# Substitutions at the interface of a minibinder and RecX

Target, regulatory protein RecX from unclassified Gammaproteobacteria (possibly a single domain): MRRRRPDRRPRSEATAPDDPDAARLAALKLLNRRDYCAAELSARLAERGFAAPAAQAAIDGLVRERLVDDERFVEYYVRAHAERGQGPVRIAHELKELGVAQDLVERAVDASDGRWRERCVALRRRRFGEQPPSEWKERGRQARFLTYRGFSAEQVRAALGNDIGLDE

Starting design, an 81-residue minibinder: SPKKILAVLLEDYHNKRQLYIDLKNGTYKYDDDDDDGDLSDEDREKQRKMAIEYLENKLEIYEKLIEEQKKKVKEEEERQQ

Backbone model:
Amino acid sequence: MRRRRPDRRPRSEATAPDDPDAARLAALKLLNRRDYCAAELSARLAERGFAAPAAQAAIDGLVRERLVDDERFVEYYVRAHAERGQGPVRIAHELKELGVAQDLVERAVDASDGRWRERCVALRRRRFGEQPPSEWKERGRQARFLTYRGFSAEQVRAALGNDIGLDE
Amino acid sequence: SPKKILAVLLEDYHNKRQLYIDLKNGTYKYDDDDDDGDLSDEDREKQRKMAIEYLENKLEIYEKLIEEQKKKVKEEEERQQ
Repeated sequence: MRRRRPDRRPRSEATAPDDPDAARLAALKLLNRRDYCAAELSARLAERGFAAPAAQAAIDGLVRERLVDDERFVEYYVRAHAERGQGPVRIAHELKELGVAQDLVERAVDASDGRWRERCVALRRRRFGEQPPSEWKERGRQARFLTYRGFSAEQVRAALGNDIGLDE
Repeated sequence: SPKKILAVLLEDYHNKRQLYIDLKNGTYKYDDDDDDGDLSDEDREKQRKMAIEYLENKLEIYEKLIEEQKKKVKEEEERQQ
């Protein structure tokens, strides 16, 4: 006979799962802690037991009031994560996983923007020093780090330098 | 209820206003949320300015909503005399 795991239950269950005003109050408490995009806030209300229509009505009201604003959320998210050394491929993926609309992600994170290349160069220099790597093993190590941070292959190549002397 | 909603709005407004004051005065203690700990002073100043601008926008929204919610609370109190 197995015991149920008590810590797998939601932190709280909704008292009135179909009540948009109760959903609104719950959403306001979540927003007190940090900003949310609409899709993430919807997921958090569902975890708390609110039915989708009640959660959506609450979110629609918060959007009209500007307490929820996906463009503001994305602008802040992109700038904060870029300043922490994350690249555009990772940032775009994370925003899509949160449920941000694809057209908004594409407008906010343009990987072809030369500023991403400059950020990749700066991150490499800050983490590994001014001198580009000359050895193949070290080039590979730095490339994997920059790729993990979410920079494109072109941005990584630019940060490592154009020295491919073995092929030329 | 209108009173519960007003209380939540006021709590969040108070917290954000205090953070805004701390950021403007330079008394905010930054968390080390940079894994490698090598943010430059210029990058930290950009983050401070971005946070101030964000908070100015949010505080203005909360001020409007609090005034609207106070009216709803007053109307409910008048109905119940």

All structures and binding outcomes described here were computed, not measured.

The site combined exposed leucines with a surface rich in arginine. Binder helix 1 lay against target L25, L28, K29 and N32. Helix 2 ran from target E83, past A80, R79, Y76 and R72, to L67, and the binder's connecting loop reached target R127 and R149. Each trial was compared with the incumbent, the best design up to that point.

## The acidic loop and helix 2

Trial 1 combined D36→E and N57→I. Binder D36 had formed salt bridges from the loop to target R127 and R149, while N57 in helix 2 had no consistent partner. The variant ranked higher and became the incumbent. E36 only grazed target R84 and R149, and I57 grazed target R72, so contacts did not explain the gain. Isoleucine may have suited the helix better than asparagine.

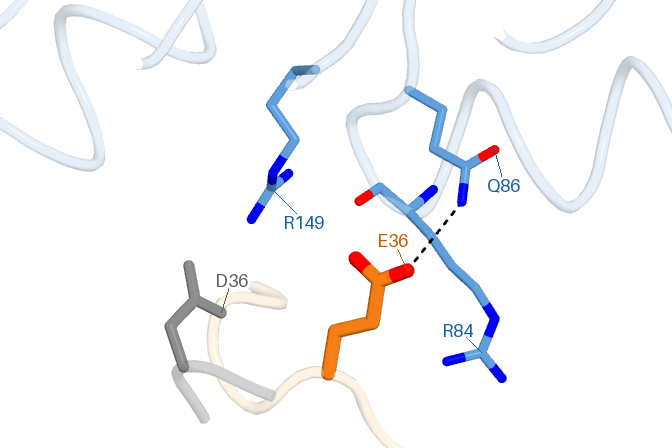
D36→E with target R84, Q86 and R149, the old binder overlaid on the new pose (old side chain gray, new orange, target residues blue). Dashes in these pictures mark polar contacts in a single prediction; the discussion ignores those that don't recur across predictions.

Trial 2 made I57→V and Y62→W in helix 2, where I57 had brushed target R72 and Y62 had rested on target L67. Predicted affinity was far lower, and the binder could not be placed reliably. The larger indole may not have fitted, or valine may have weakened the helix.

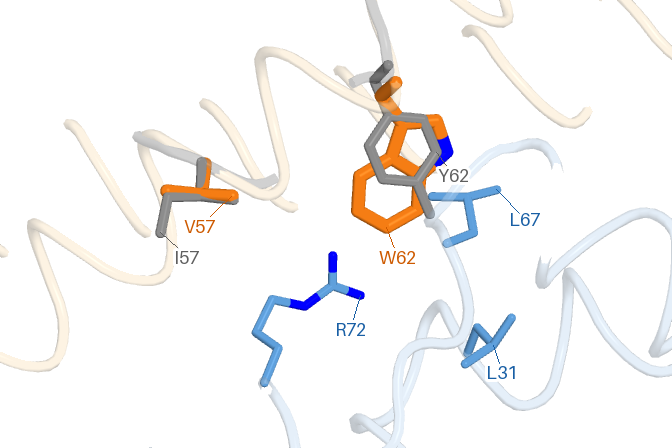
Y62→W and I57→V overlaid on the earlier pose, with target L31, L67 and R72.

Trial 3 paired M50→A with A51→V. Binder M50 had lain across target R79, A80 and E83, and A51 had just reached target Y76. Computed binding went down sharply. V51 packed against Y76, but A50 retained only R79. Binder L39 and Q47 lost contacts with target R84 and A80, respectively, although K58 gained a hydrogen bond to the target L67 backbone. Alanine probably left too much of the methionine's space empty.

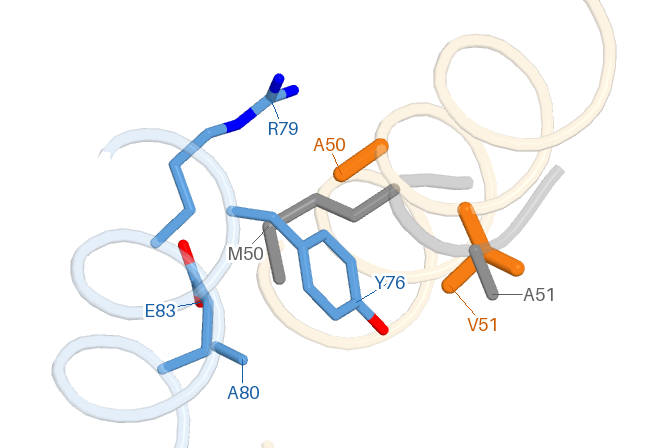
M50→A and A51→V with target Y76, R79, A80 and E83.

## The contact faces of both helices

Trial 4 introduced L9→W in helix 1 and E53→W in helix 2, replacing a contact with target L28 and a salt bridge to target R79, respectively. The variant ranked far lower and had no dependable binding mode. Crowding at L28 and loss of the charge pair were both possible causes.

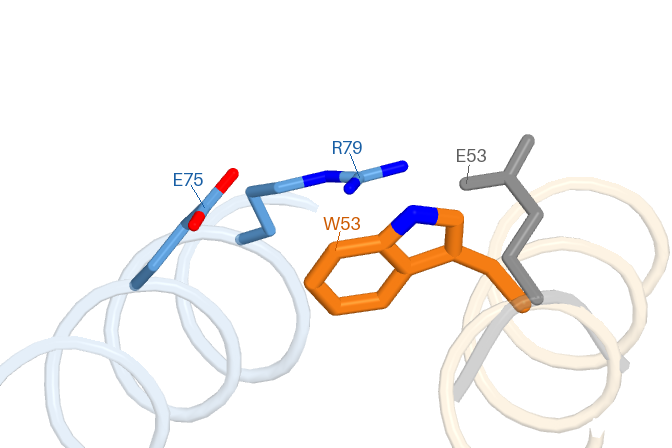
E53→W overlaid on the earlier pose, with target E75 and R79.

In trial 5, M50→F altered the residue covering target R79, A80 and E83, and L65→R altered the one against target E65 and L67. The pair was expected to hurt binding. F50 lay on target Y76, R79 and A80, while R65 kept the leucine's partners and hydrogen-bonded to the target E65 backbone. Binder Q47 lost its hydrogen bond to target A80. The rigid ring may have displaced it, or a charge may have been unwelcome beside target L67.

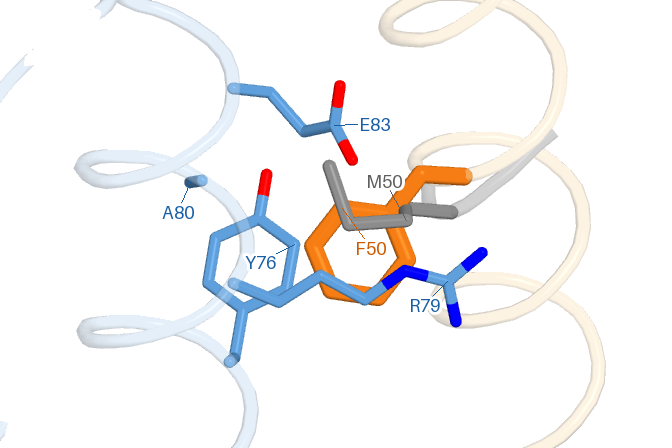
M50→F with target Y76, R79, A80 and E83.

Trial 6 tested K16→N and I57→R. Both old residues had made only glancing contact, K16 with target L31 and N32, and I57 with target R72. The variant was predicted to bind much worse, and its placement was uncertain. Such light contacts offered little explanation, although R57 could have been repelled by target R72.

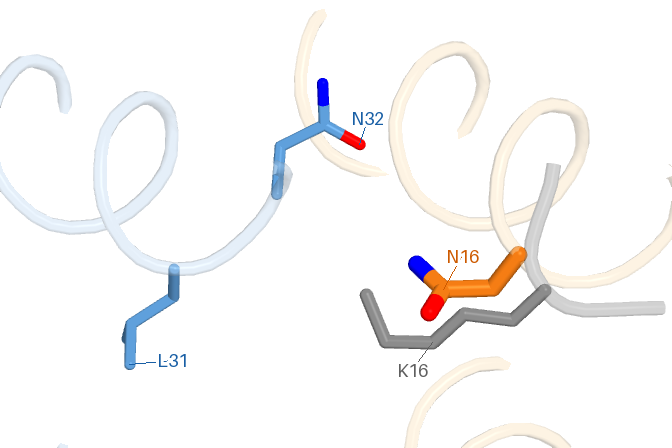
K16→N with target L31 and N32.

Trial 7 combined I5→K and Y54→R. Binder I5 had skimmed target R24, L25 and L28, and Y54 had sat against target D35, R72 and Y76, hydrogen-bonding to D35. Computed binding fell steeply, and no trustworthy complex emerged. Both substitutions put positive charge near target arginines and nonpolar surface, so either could have been responsible.

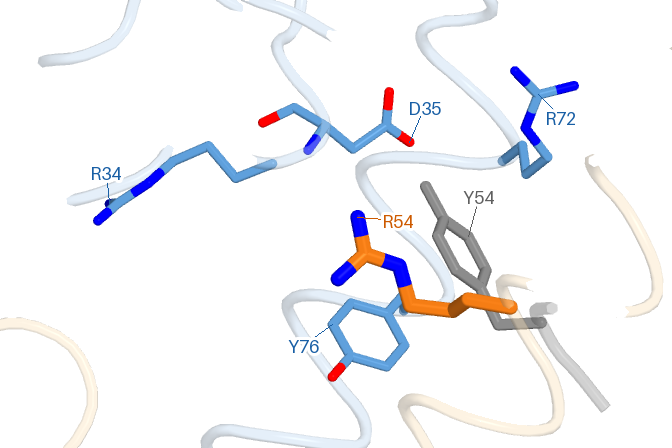
Y54→R with target R34, D35, R72 and Y76.

Trial 8 made D34→E in the loop, at the fringe of target R84, and Y62→N, where the ring had met target L67. The ranking was essentially unchanged, and the incumbent stayed. E34 had no lasting contact, N62 only brushed L67, and binder D43 no longer sat close to the like-charged target E83. An aromatic ring at position 62 appeared dispensable.

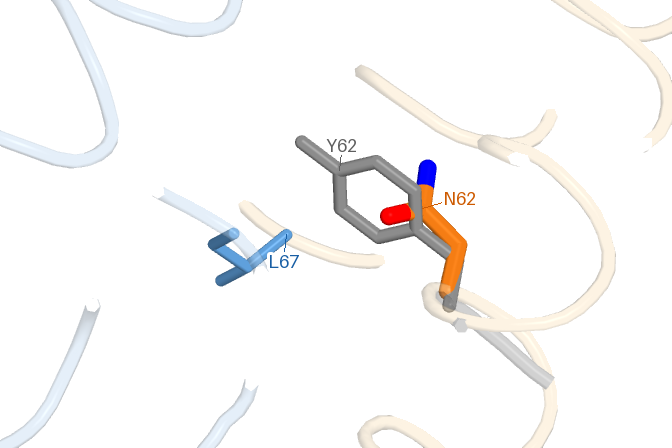
Y62→N with target L67.

## Around target Y76, A80 and R84

Trial 9 introduced Q47→L and M50→L. Binder Q47 had hydrogen-bonded to the target A80 backbone and leaned on R84, and M50 had covered target R79, A80 and E83. Predicted affinity was higher, and both substitutions were carried forward. L47 packed against target A80, E83 and R84, and L50 against Y76, R79 and A80. One helical turn apart, the leucines probably formed a continuous nonpolar surface over the alanine and the aliphatic stems of its charged neighbors. Their separate contributions were unresolved.

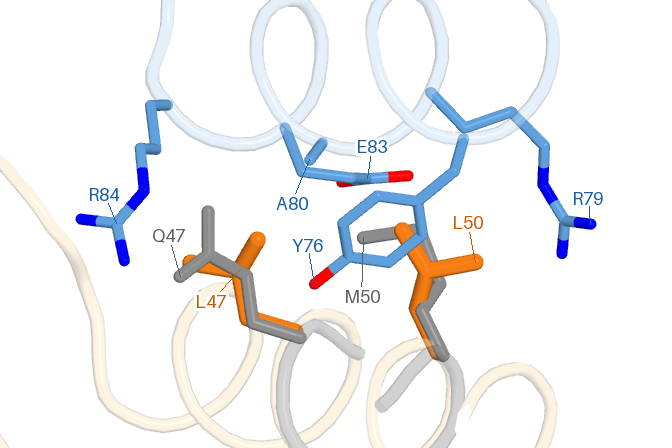
M50→L and Q47→L with target Y76, R79, A80, E83 and R84.

Trial 10 paired E11→M, at a marginal helix 1 contact with target N32, and E53→K, at the salt bridge to target R79. Computed binding held about level, and neither was retained. M11 remained marginal, while K53 put like charge beside R79. Binder D38 lost its salt bridge to target R127, but K58 was no longer close to target R72. The electrostatic changes may have offset one another, or the E53 bridge may have contributed little.

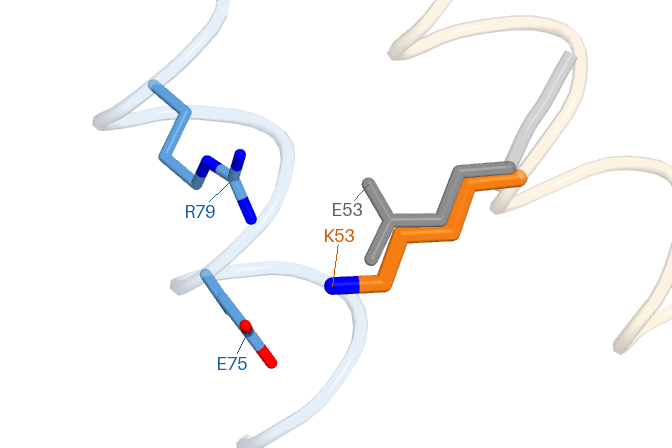
E53→K with target E75 and R79.

Trial 11 combined the reversion L47→Q with Y54→F. Binder L47 had touched target A80, E83 and R84, and Y54 had hydrogen-bonded to target D35 while lying against R72 and Y76. The variant ranked about the same, leaving the incumbent in place. Q47 regained its bond to the A80 backbone, and F54 contacted target R72, E75 and Y76. The ring at position 54 therefore seemed more important than its hydroxyl.

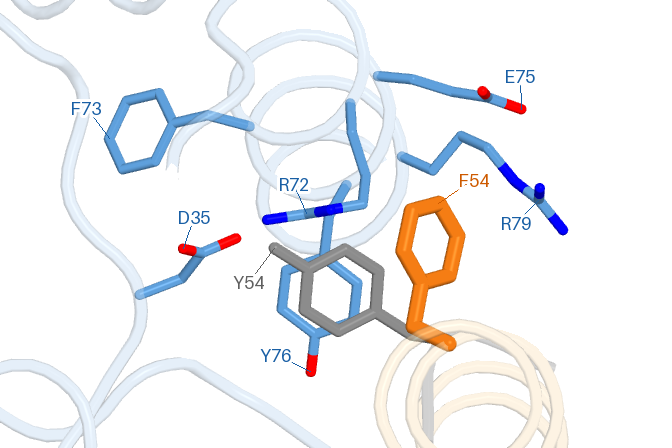
Y54→F with target D35, R72, E75 and Y76.

## Target N32 and the surface under helix 2

Trial 12 made E11→D, at the edge of target N32, and L47→F, where leucine had covered target A80, E83 and R84. Predicted affinity was much lower. D11 gained a hydrogen bond to N32 and F47 kept the same partners, so the contacts left the drop unexplained. The ring's bulk or aspartate's poor helix propensity may have been costly.

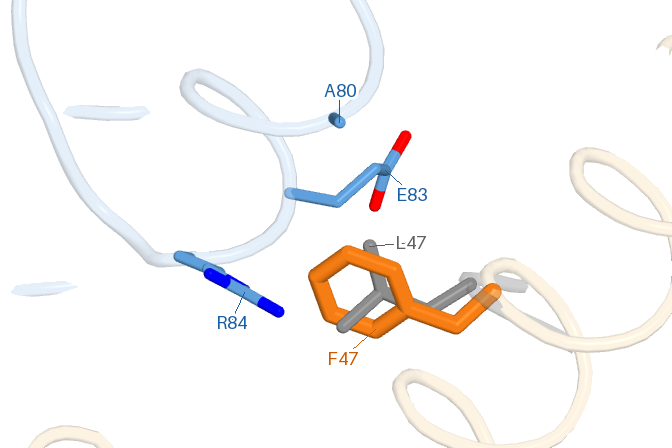
L47→F with target A80, E83 and R84.

Trial 13 tested D12→N in helix 1 and K46→F in helix 2, whose old side chains had rested on target N32 and E83, respectively. The variant was predicted to bind better and became the incumbent. Both contacts persisted, and N12 added a hydrogen bond to the target L28 backbone. Binder Y54 switched its hydrogen bond from target D35 to E75, D43 settled against target E83, and K58 was no longer near target R72. Unlike aspartate, asparagine can donate to a backbone carbonyl, which may have helped, as may nonpolar packing by F46.

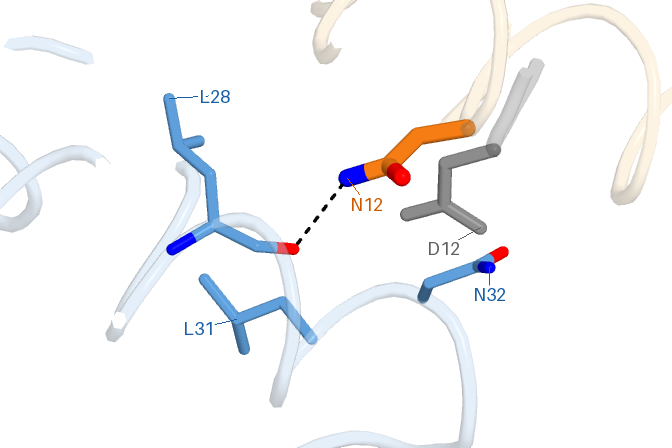
D12→N with target L28, L31 and N32.

Trial 14 introduced E11→Y and Y62→G, replacing a faint contact with target N32 and packing against target L67, respectively. Computed binding went far down. The binder adopted a different pose, with Y11 lacking a stable partner and G62 just reaching target N32. Since asparagine had been tolerated at position 62, destabilization of the helix by glycine seemed likelier than a need for the ring, though Y11 could also have contributed.

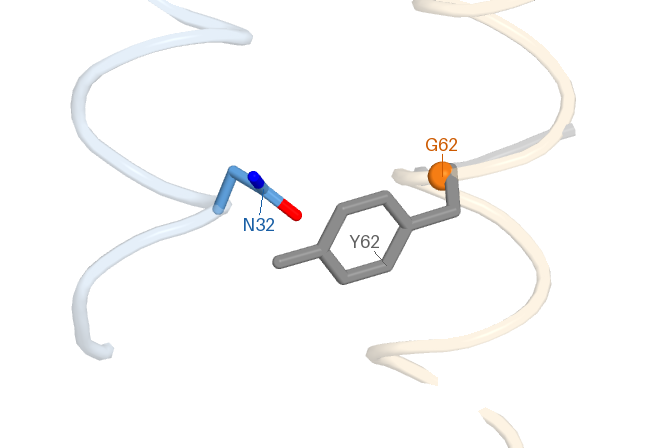
Y62→G with target N32, the old binder overlaid on the new pose.

Trial 15 combined A51→R, where alanine had grazed target Y76, with E53→R, where glutamate had paired with target R79. Predicted affinity scarcely moved, and the incumbent was kept. R51 lay against Y76, and R53 sat near the like-charged R79. This further tolerated charge reversal suggested that the salt bridge was worth little.

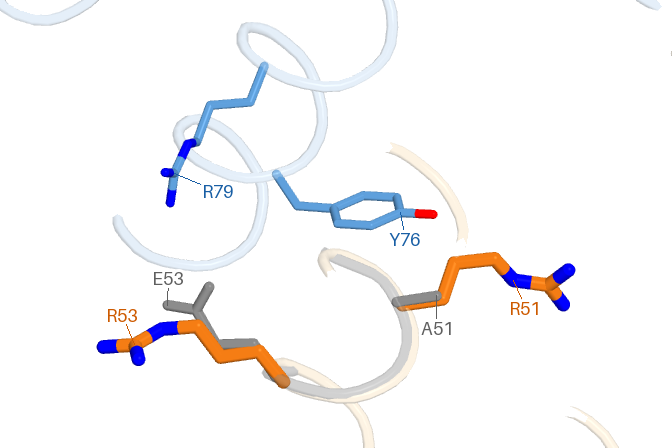
E53→R and A51→R with target Y76 and R79.

Trial 16 made I5→V and E53→W. Binder I5 had by then packed against target R24, L25 and L28, and E53 still bridged to target R79. The variant ranked about level and was not adopted. V5 touched the same residues more lightly, W53 lay on target E75 and Y76, and binder Y54 returned from target E75 to D35. Tolerance of W53 pointed to L9→W as the likelier problem in trial 4, although the backgrounds differed.

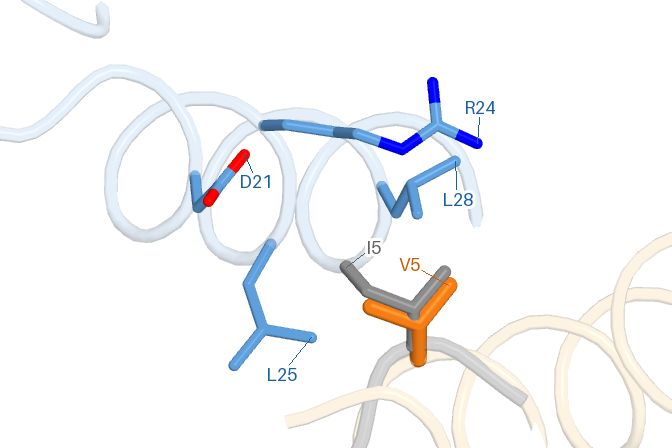
I5→V with target D21, R24, L25 and L28.

## The whole interface

The best design came from trial 13 and carried D12→N, D36→E, K46→F, Q47→L, M50→L and N57→I. It ranked far higher than the start, and its interface was predicted with confidence.

Final sequence: SPKKILAVLLENYHNKRQLYIDLKNGTYKYDDDDDEGDLSDEDREFLRKLAIEYLEIKLEIYEKLIEEQKKKVKEEEERQQ

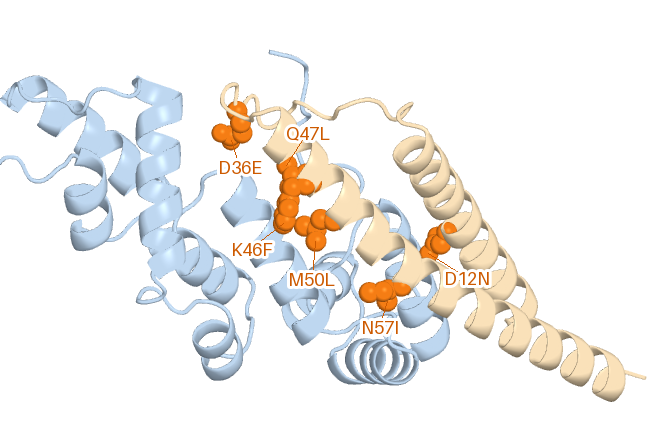
The final complex, with the target pale blue, the binder pale orange and side chains that differ from the start as orange spheres.

The predictions favored closely fitting nonpolar side chains on both binder helices. On helix 1, aliphatic residues at positions 5, 8 and 9 covered target L25 and L28, while N12, N15 and K16 hydrogen-bonded along target L28, L31 and N32. On helix 2, the favored combination was F46, L47 and L50 around target A80 and E83, although glutamine also served at 47, with an aromatic ring at 54 against target R72 and Y76. Binder I61, Y62 and L65 surrounded target L67, and an acidic loop complemented target R84, R127 and R149. Position 53 accepted either charge or a large ring.

The predictions disfavored variants with bulkier aromatics at binder positions 9, 47, 50 or 62, with alanine at 50 or glycine at 62, or with positive charge at 5, 54, 57 or 65. Each of these came with a second substitution, so the individual cautions remain inferences.